Student: The target is an HPF/RaiA family ribosome-associated protein from Pseudomonadota: MDTRRVEIQFRHLPPSDAIKEAVRRFFNKLNGLPCSVERCSVRLASERAEPLCGGPYFVHVEVELQGQELAIDQASDVDVYVALLNALRDMHEMVRAAGSKRRCAA

The starting nanobody is: QVQLVESGGGLVQPGGSLRLSCVASGFISDRHVYNWFRQAPGKEREFVAGVDVSTDSTYYADSVKGRFTVSRDDAKNTVYLQMNSLKPEDTGVYYCKRFRVRDFDSLWGQGTQVTVSS

Backbone model:
Amino acid sequence: MDTRRVEIQFRHLPPSDAIKEAVRRFFNKLNGLPCSVERCSVRLASERAEPLCGGPYFVHVEVELQGQELAIDQASDVDVYVALLNALRDMHEMVRAAGSKRRCAA
Amino acid sequence: QVQLVESGGGLVQPGGSLRLSCVASGFISDRHVYNWFRQAPGKEREFVAGVDVSTDSTYYADSVKGRFTVSRDDAKNTVYLQMNSLKPEDTGVYYCKRFRVRDFDSLWGQGTQVTVSS
């Protein structure tokens, strides 16, 4: 496992093992596709000075696919994990669609 | 240099309405979120409402849901906060903040005073 291909950063949120696990599982799913994914970067943030009051939470997911950068932003009023899962789902769809158009050499 | 300038604050009676404007001197980008915060005297700055430009999604604190609405006019590089049914507890300085989650970039405006009083 090469953790240098996956980068996760938090702003105004405590790091979370659940989030790290979800991102790792997502990256593994991408490697199951017939396209070569080179890098995955996830950034998560809270916009409150006092995070005890909940959201909004913001998530940026970026994937490098054969030299092309793909990016998704998502947010949630109540749960950063919801924003994350939505962003990962949308990114998976985007990678799959890009692979179909580019005739991946599987 | 990009700057954010808020305007539209003032004195209003309870139950009244105000519309705040946040003008970005450069442009409104599809990679930014524009949030409104407020700070009452002696209290900490709190989130009020915001809009994610890339998705056109809006977000509201529970205390303002149903009363406040965020909107934007990209041709004017302006984000608006429509405040209806104003209460004395809405009194404070309202700040516009531009934020980009990709690199955690943020920028604050100078604020505009809103006073809700009999």

All the structures here are computer models, and the binding outcomes are predictions drawn from them rather than measurements.

Numbering straight along each chain, what is the net effect of N35S+D52L+R100E on the starting design?

Tutor: A net gain in predicted binding. The start has no reliable pose, but this variant has one. The binder's S35, in CDR1, hydrogen-bonds to target E47. L52, in CDR2, lies against target D73, Q74 and A75, where the old aspartate might have been repelled by D73. E100, in CDR3, makes no lasting contact. The credit can't be divided, and all three changes enter the template, our best design so far.

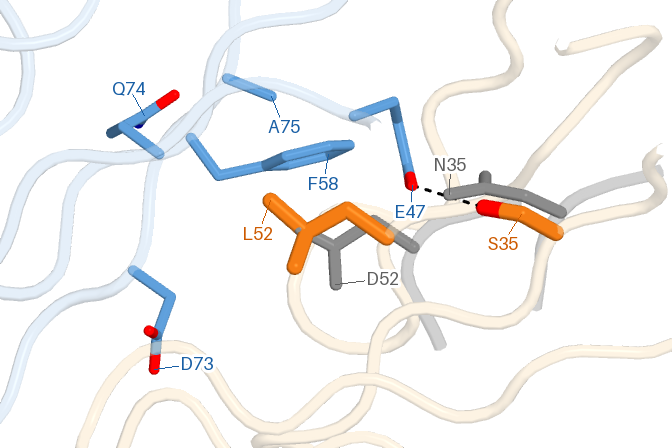
D52L and N35S near target E47, F58 and D73 to A75, with old side chains gray, new ones orange and target residues blue. In every panel, a dashed line is a polar contact in that particular model; the text goes by what most predictions agree on, which may be fewer bonds.

Student: Give me a call on R102A: keep, cut, or indifferent?

Tutor: Cut; predicted binding worsens. At this CDR3 position, alanine retains arginine's backbone hydrogen bond to target R43 and its packing on H60. The contacts therefore don't explain the drop, though the missing positive charge may matter.

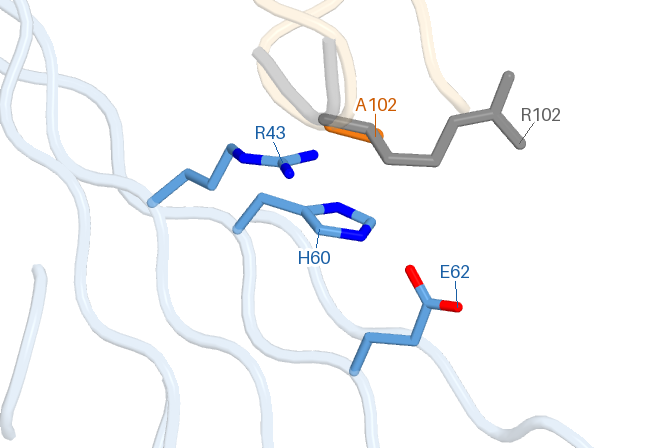
R102A beside target R43, H60 and E62.

Student: Is the binder improved by Y59L+V101T+F104Y?

Tutor: It appears not; predicted binding falls sharply, and no trustworthy pose remains. In the template, CDR2's Y59 rests on target P56 and A75 to D77. In CDR3, V101 meets target R43 and F58 to H60, while F104 covers Q9 to R11 and R43 to A45. Losing a ring or adding hydroxyls to these packed sites could each hurt.

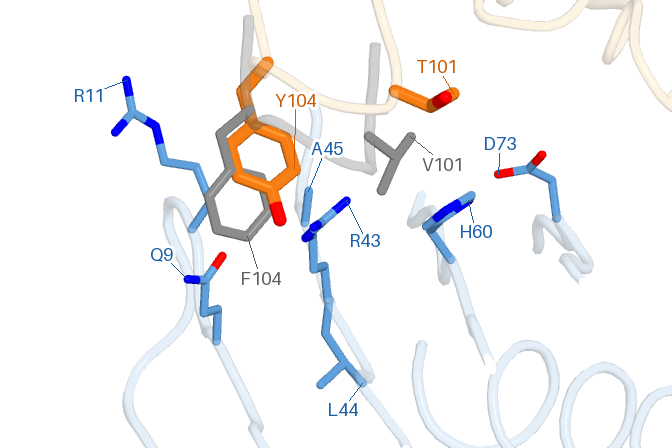
F104Y and V101T among target Q9, R11, R43 to A45, H60 and D73.

Student: What's the binding verdict on V33I+S35N+R102P?

Tutor: Unfavorable: much weaker predicted binding, with no dependable pose. CDR1's V33 had touched target F58, and S35 had bonded to target E47. Proline lacks a backbone NH and restricts the loop, so it could disrupt the binder's bond from position 102 to target R43, but this round can't single it out.

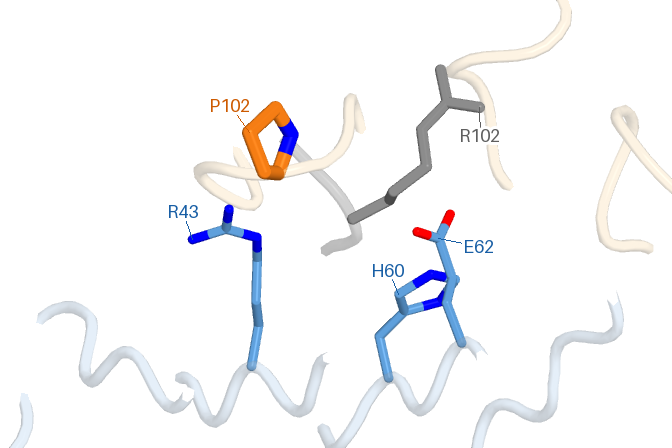
R102P with target R43, H60 and E62.

Student: What's the effect of Y59F+K97L+R102D?

Tutor: Negative, and strongly so in the prediction, which no longer settles on a pose. The binder gives up Y59's hydroxyl, the salt bridge from CDR3's K97 to target E47, and the positive charge at 102, which turns negative. Their separate effects are hidden.

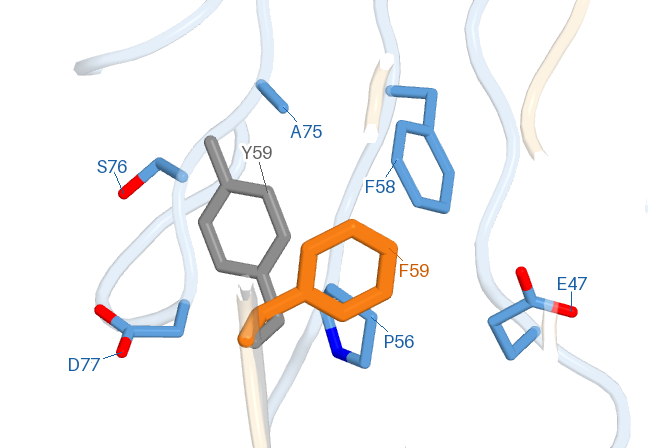
Y59F, laid onto the template's pose, near target E47, P56, F58 and A75 to D77.

Student: Does D103N push affinity up or down?

Tutor: Up, by prediction. The binder's D103, in CDR3, had no stable contact, and asparagine just brushes target R43. Meanwhile the binder's L52 loses touch with target A75. These small shifts don't account for the gain, but N103 joins the template.

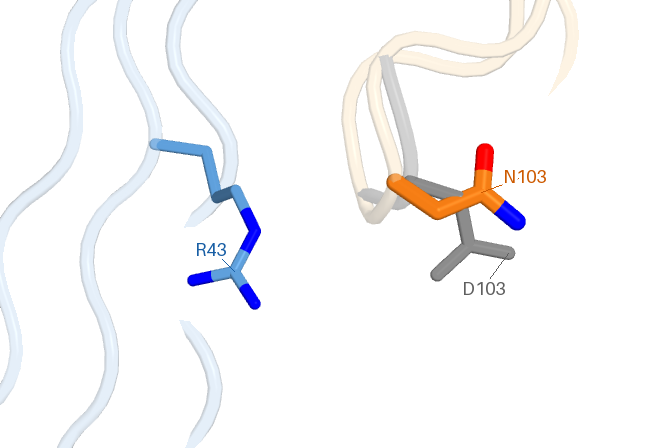
D103N next to target R43.

Student: What is the net effect of Y59A on this template?

Tutor: A large net loss in predicted binding, and the pose becomes uncertain. The tyrosine was lying across target P56, A75 and D77. A lone methyl group presumably can't cover that surface, and with no other change involved, the binder's position 59 emerges as an anchor.

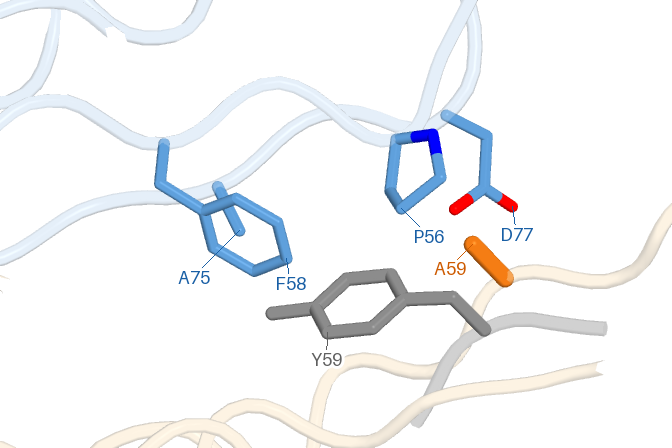
Y59A facing target P56, F58, A75 and D77.

Student: Keep or cut S35N+T58D+Y59S?

Tutor: Cut; predicted binding is far worse, with no convincing pose. The binder's T58, in CDR2, had no regular contact, but S35 bonded to target E47 and Y59 packed around target P56. Given the alanine result, losing the ring could be enough, though the other changes may contribute.

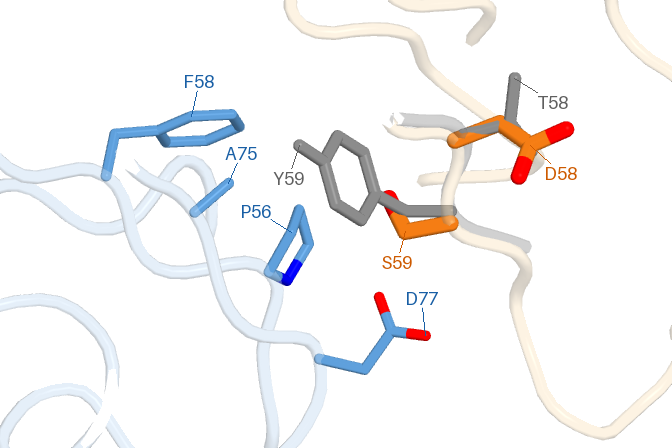
Y59S and T58D near target P56, F58, A75 and D77.

Student: Does S35N+V101G+N103T improve the binder?

Tutor: It seems not; predicted binding drops steeply and the model can't place the binder reliably. Glycine removes the side chain that sat on target R43 and F58 to H60, and may loosen CDR3. The serine that bonded to target E47 goes too, as does the asparagine grazing R43, so the blame stays unassigned.

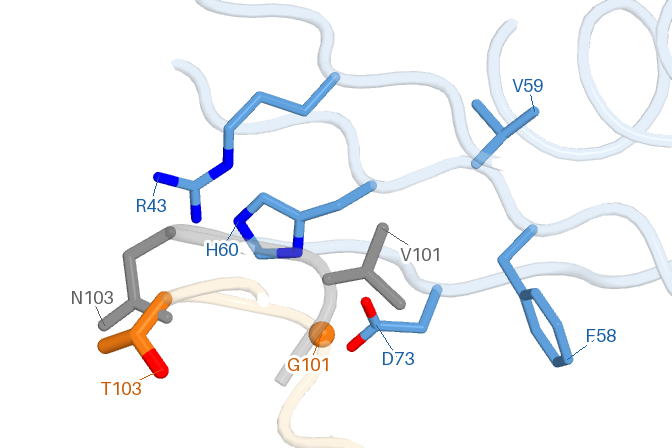
V101G and N103T beside target R43, F58 to H60 and D73.

Student: And the verdict on Y59N?

Tutor: Unfavorable: far weaker predicted binding, without a credible pose. Asparagine can hydrogen-bond, as tyrosine can, but it is short and polar. That suggests target P56, A75 and D77 want the broad face of a ring more than a polar group.

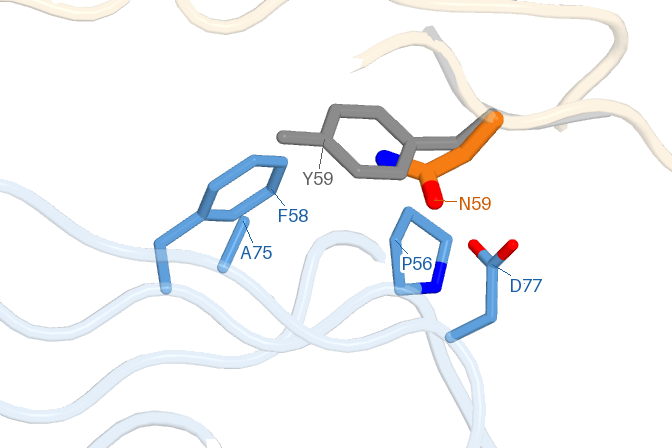
Y59N, laid onto the template's pose, with target P56, F58, A75 and D77.

Student: A verdict on the effect of V33S?

Tutor: Negative, by a wide predicted margin. Serine still touches target F58, and the binder's F99 now reaches it too, while the binder's F104 loses target F10. Valine's branched, nonpolar side chain probably suits the F58 ring better, and losing it may shift how CDR3 sits.

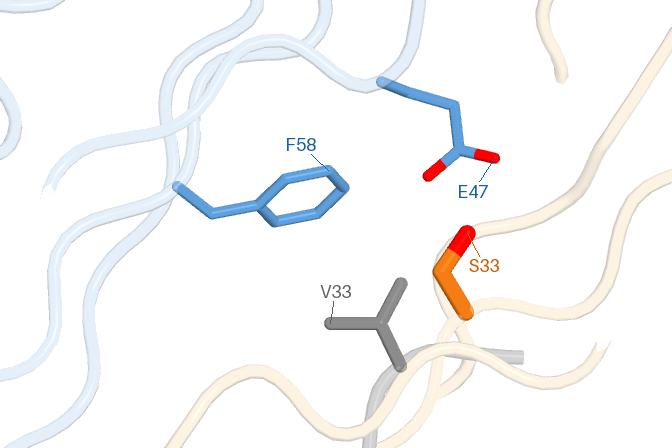
V33S near target E47 and F58.

Student: In your opinion, does R102K move affinity up or down?

Tutor: Neither direction, the prediction suggests. Lysine preserves the backbone bond to target R43 and the packing on H60, and adds salt bridges to target E62 and E69. The binder's L52 also regains target A75. Exposed salt bridges often yield little because water competes for the charges, which may apply here. The template keeps arginine.

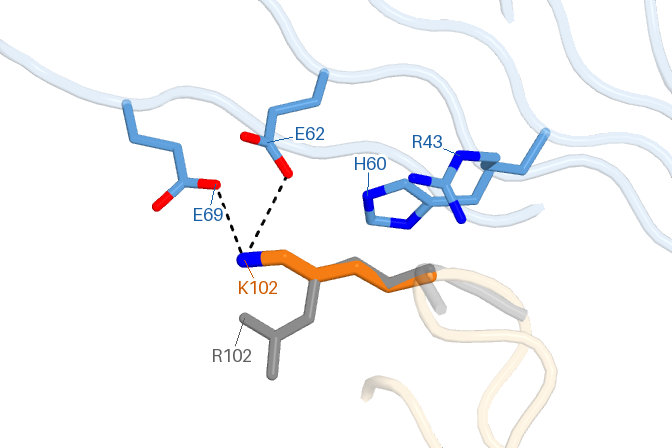
R102K with target R43, H60, E62 and E69.

Student: What is the net effect of Y59F by itself?

Tutor: A net gain in predicted binding. Phenylalanine holds tyrosine's contacts with target P56, A75 and D77 and picks up S76, while the binder's L52 touches A75 again. The ring seems to be what counts, and it may settle better without the hydroxyl. This useful change was masked by its companions earlier, and F59 now enters the template.

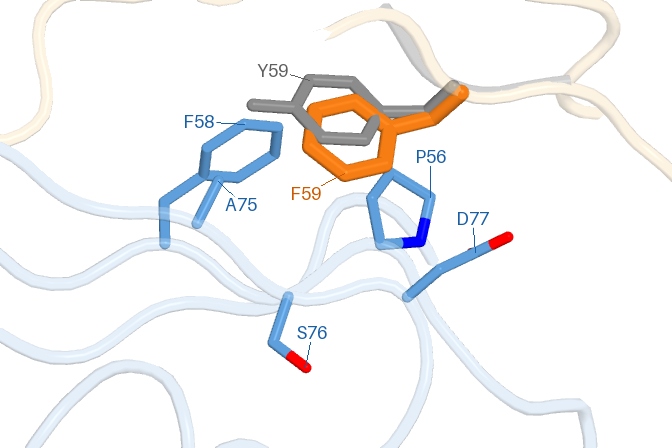
Y59F against target P56, F58 and A75 to D77.

Student: Your call on R102Q?

Tutor: Cut; modeled binding worsens. Glutamine maintains the contacts with target R43 and H60 and even adds a hydrogen bond to E62. With neutral alanine and glutamine both behind, and lysine level with arginine, I infer that positive charge helps near target E62 and E69.

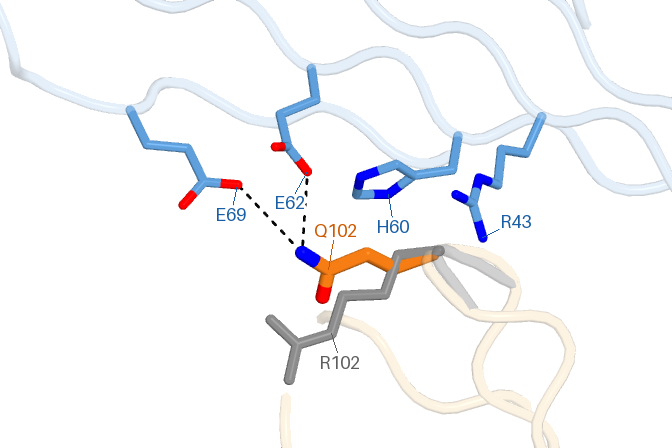
R102Q among target R43, H60, E62 and E69.

Student: Is the binder improved by F104I?

Tutor: Apparently not; predicted binding is much worse, and no firm pose emerges. The binder's F104 spans two target strands, Q9 to R11 and R43 to A45, with a backbone hydrogen bond to R11. Isoleucine is also hydrophobic, but its smaller, branched shape probably can't bridge them as a flat ring does.

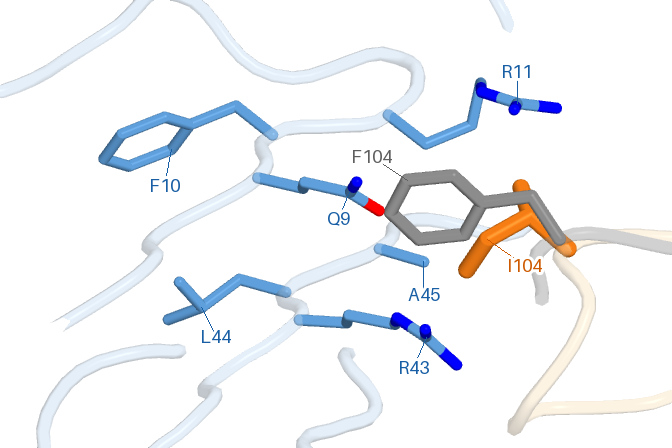
F104I over target Q9 to R11 and R43 to A45.

Student: What's the verdict on V101I?

Tutor: Indifferent: no real change in predicted binding. Isoleucine stays on target F58, V59 and H60, trading R43 for D73. This site seems to have room for a slightly larger branched, nonpolar side chain without rewarding it. Valine stays.

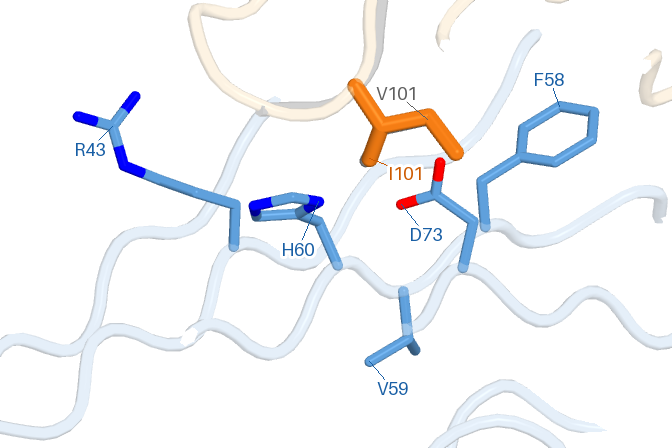
V101I with target R43, F58 to H60 and D73.

Student: How would you sum up R31T+L52S+F59Y?

Tutor: Negative; predicted binding falls a long way and the pose is unresolved. CDR1's R31 had only skimmed target H60, A71 and D73, while L52 packed on D73 to A75. Tyrosine at the binder's 59 supported a pose before, so the other changes are probably involved. Losing leucine's packing is a plausible but unproven cause.

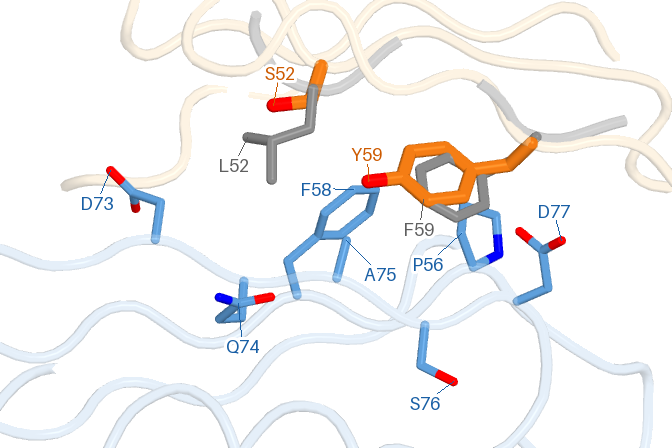
F59Y and L52S near target P56, F58 and D73 to D77.

Student: Does F59V send affinity up or down?

Tutor: Down, and far down in the prediction, leaving no reliable pose. Valine is nonpolar but probably too short to span target P56 and A75 to D77. Of the residues tried at this binder position, only aromatic ones have supported a pose.

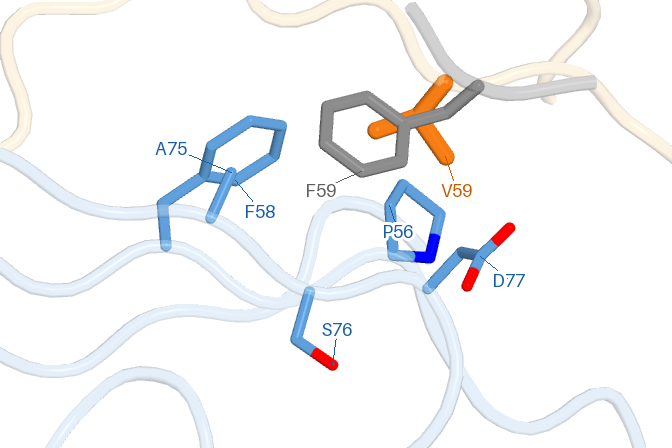
F59V facing target P56, F58 and A75 to D77.

Student: What is the net effect of K97L alone?

Tutor: A large net loss in predicted binding. Leucine still touches target E47, but the salt bridge is gone. With the binder's F37 and F47 also around that glutamate, its charge is probably sheltered from water and needs a partner. This change could explain much of the drop with Y59F+K97L+R102D.

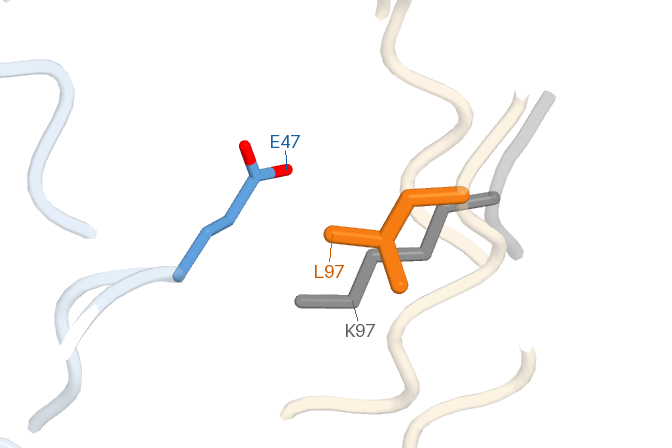
K97L beside target E47.

Student: Which design comes out best overall?

Tutor: The template carrying N35S+D52L+Y59F+R100E+D103N. It is predicted to bind far better than the start, although confidence in its interface is only moderate.

Its sequence is: QVQLVESGGGLVQPGGSLRLSCVASGFISDRHVYSWFRQAPGKEREFVAGVLVSTDSTFYADSVKGRFTVSRDDAKNTVYLQMNSLKPEDTGVYYCKRFEVRNFDSLWGQGTQVTVSS

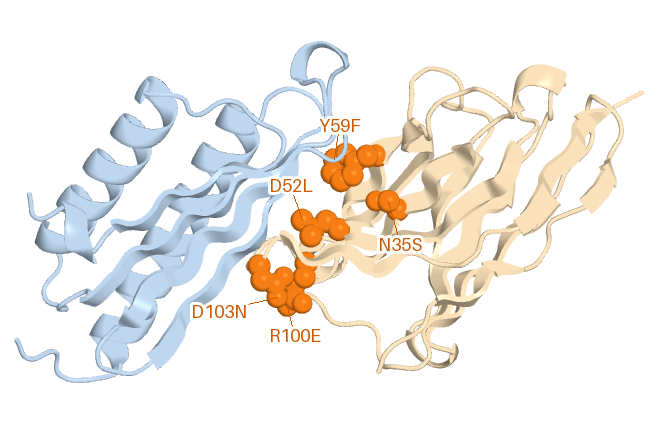
The whole final complex, with the target pale blue, the binder pale orange and the side chains that differ from the start as orange spheres.

Student: So what does this target want from a binder?

Tutor: The predictions favor two aromatic anchors: the binder's F104 across the target strands around R11 and R43, and its F59 on target P56 and A75 to D77. Phenylalanine does better than tyrosine at 59.

Between them, the models favor nonpolar packing: the binder's V33 on target F58, valine or isoleucine at 101 on target F58 to H60, and L52 on target D73 to A75, although leucine's contribution is never isolated.

Target E47 appears to need the positive charge of the binder's K97, with S35 supplying a hydrogen bond and framework residues F37 and F47 packed alongside. At the binder's 102, whose backbone bonds to target R43, arginine or lysine is preferred. Asparagine beats aspartate at 103, for reasons that remain unclear.

The predictions argue against replacing either anchor ring with a smaller side chain, putting serine at 33, or removing the charge at 97 or 102. An added contact does not by itself mean better predicted binding.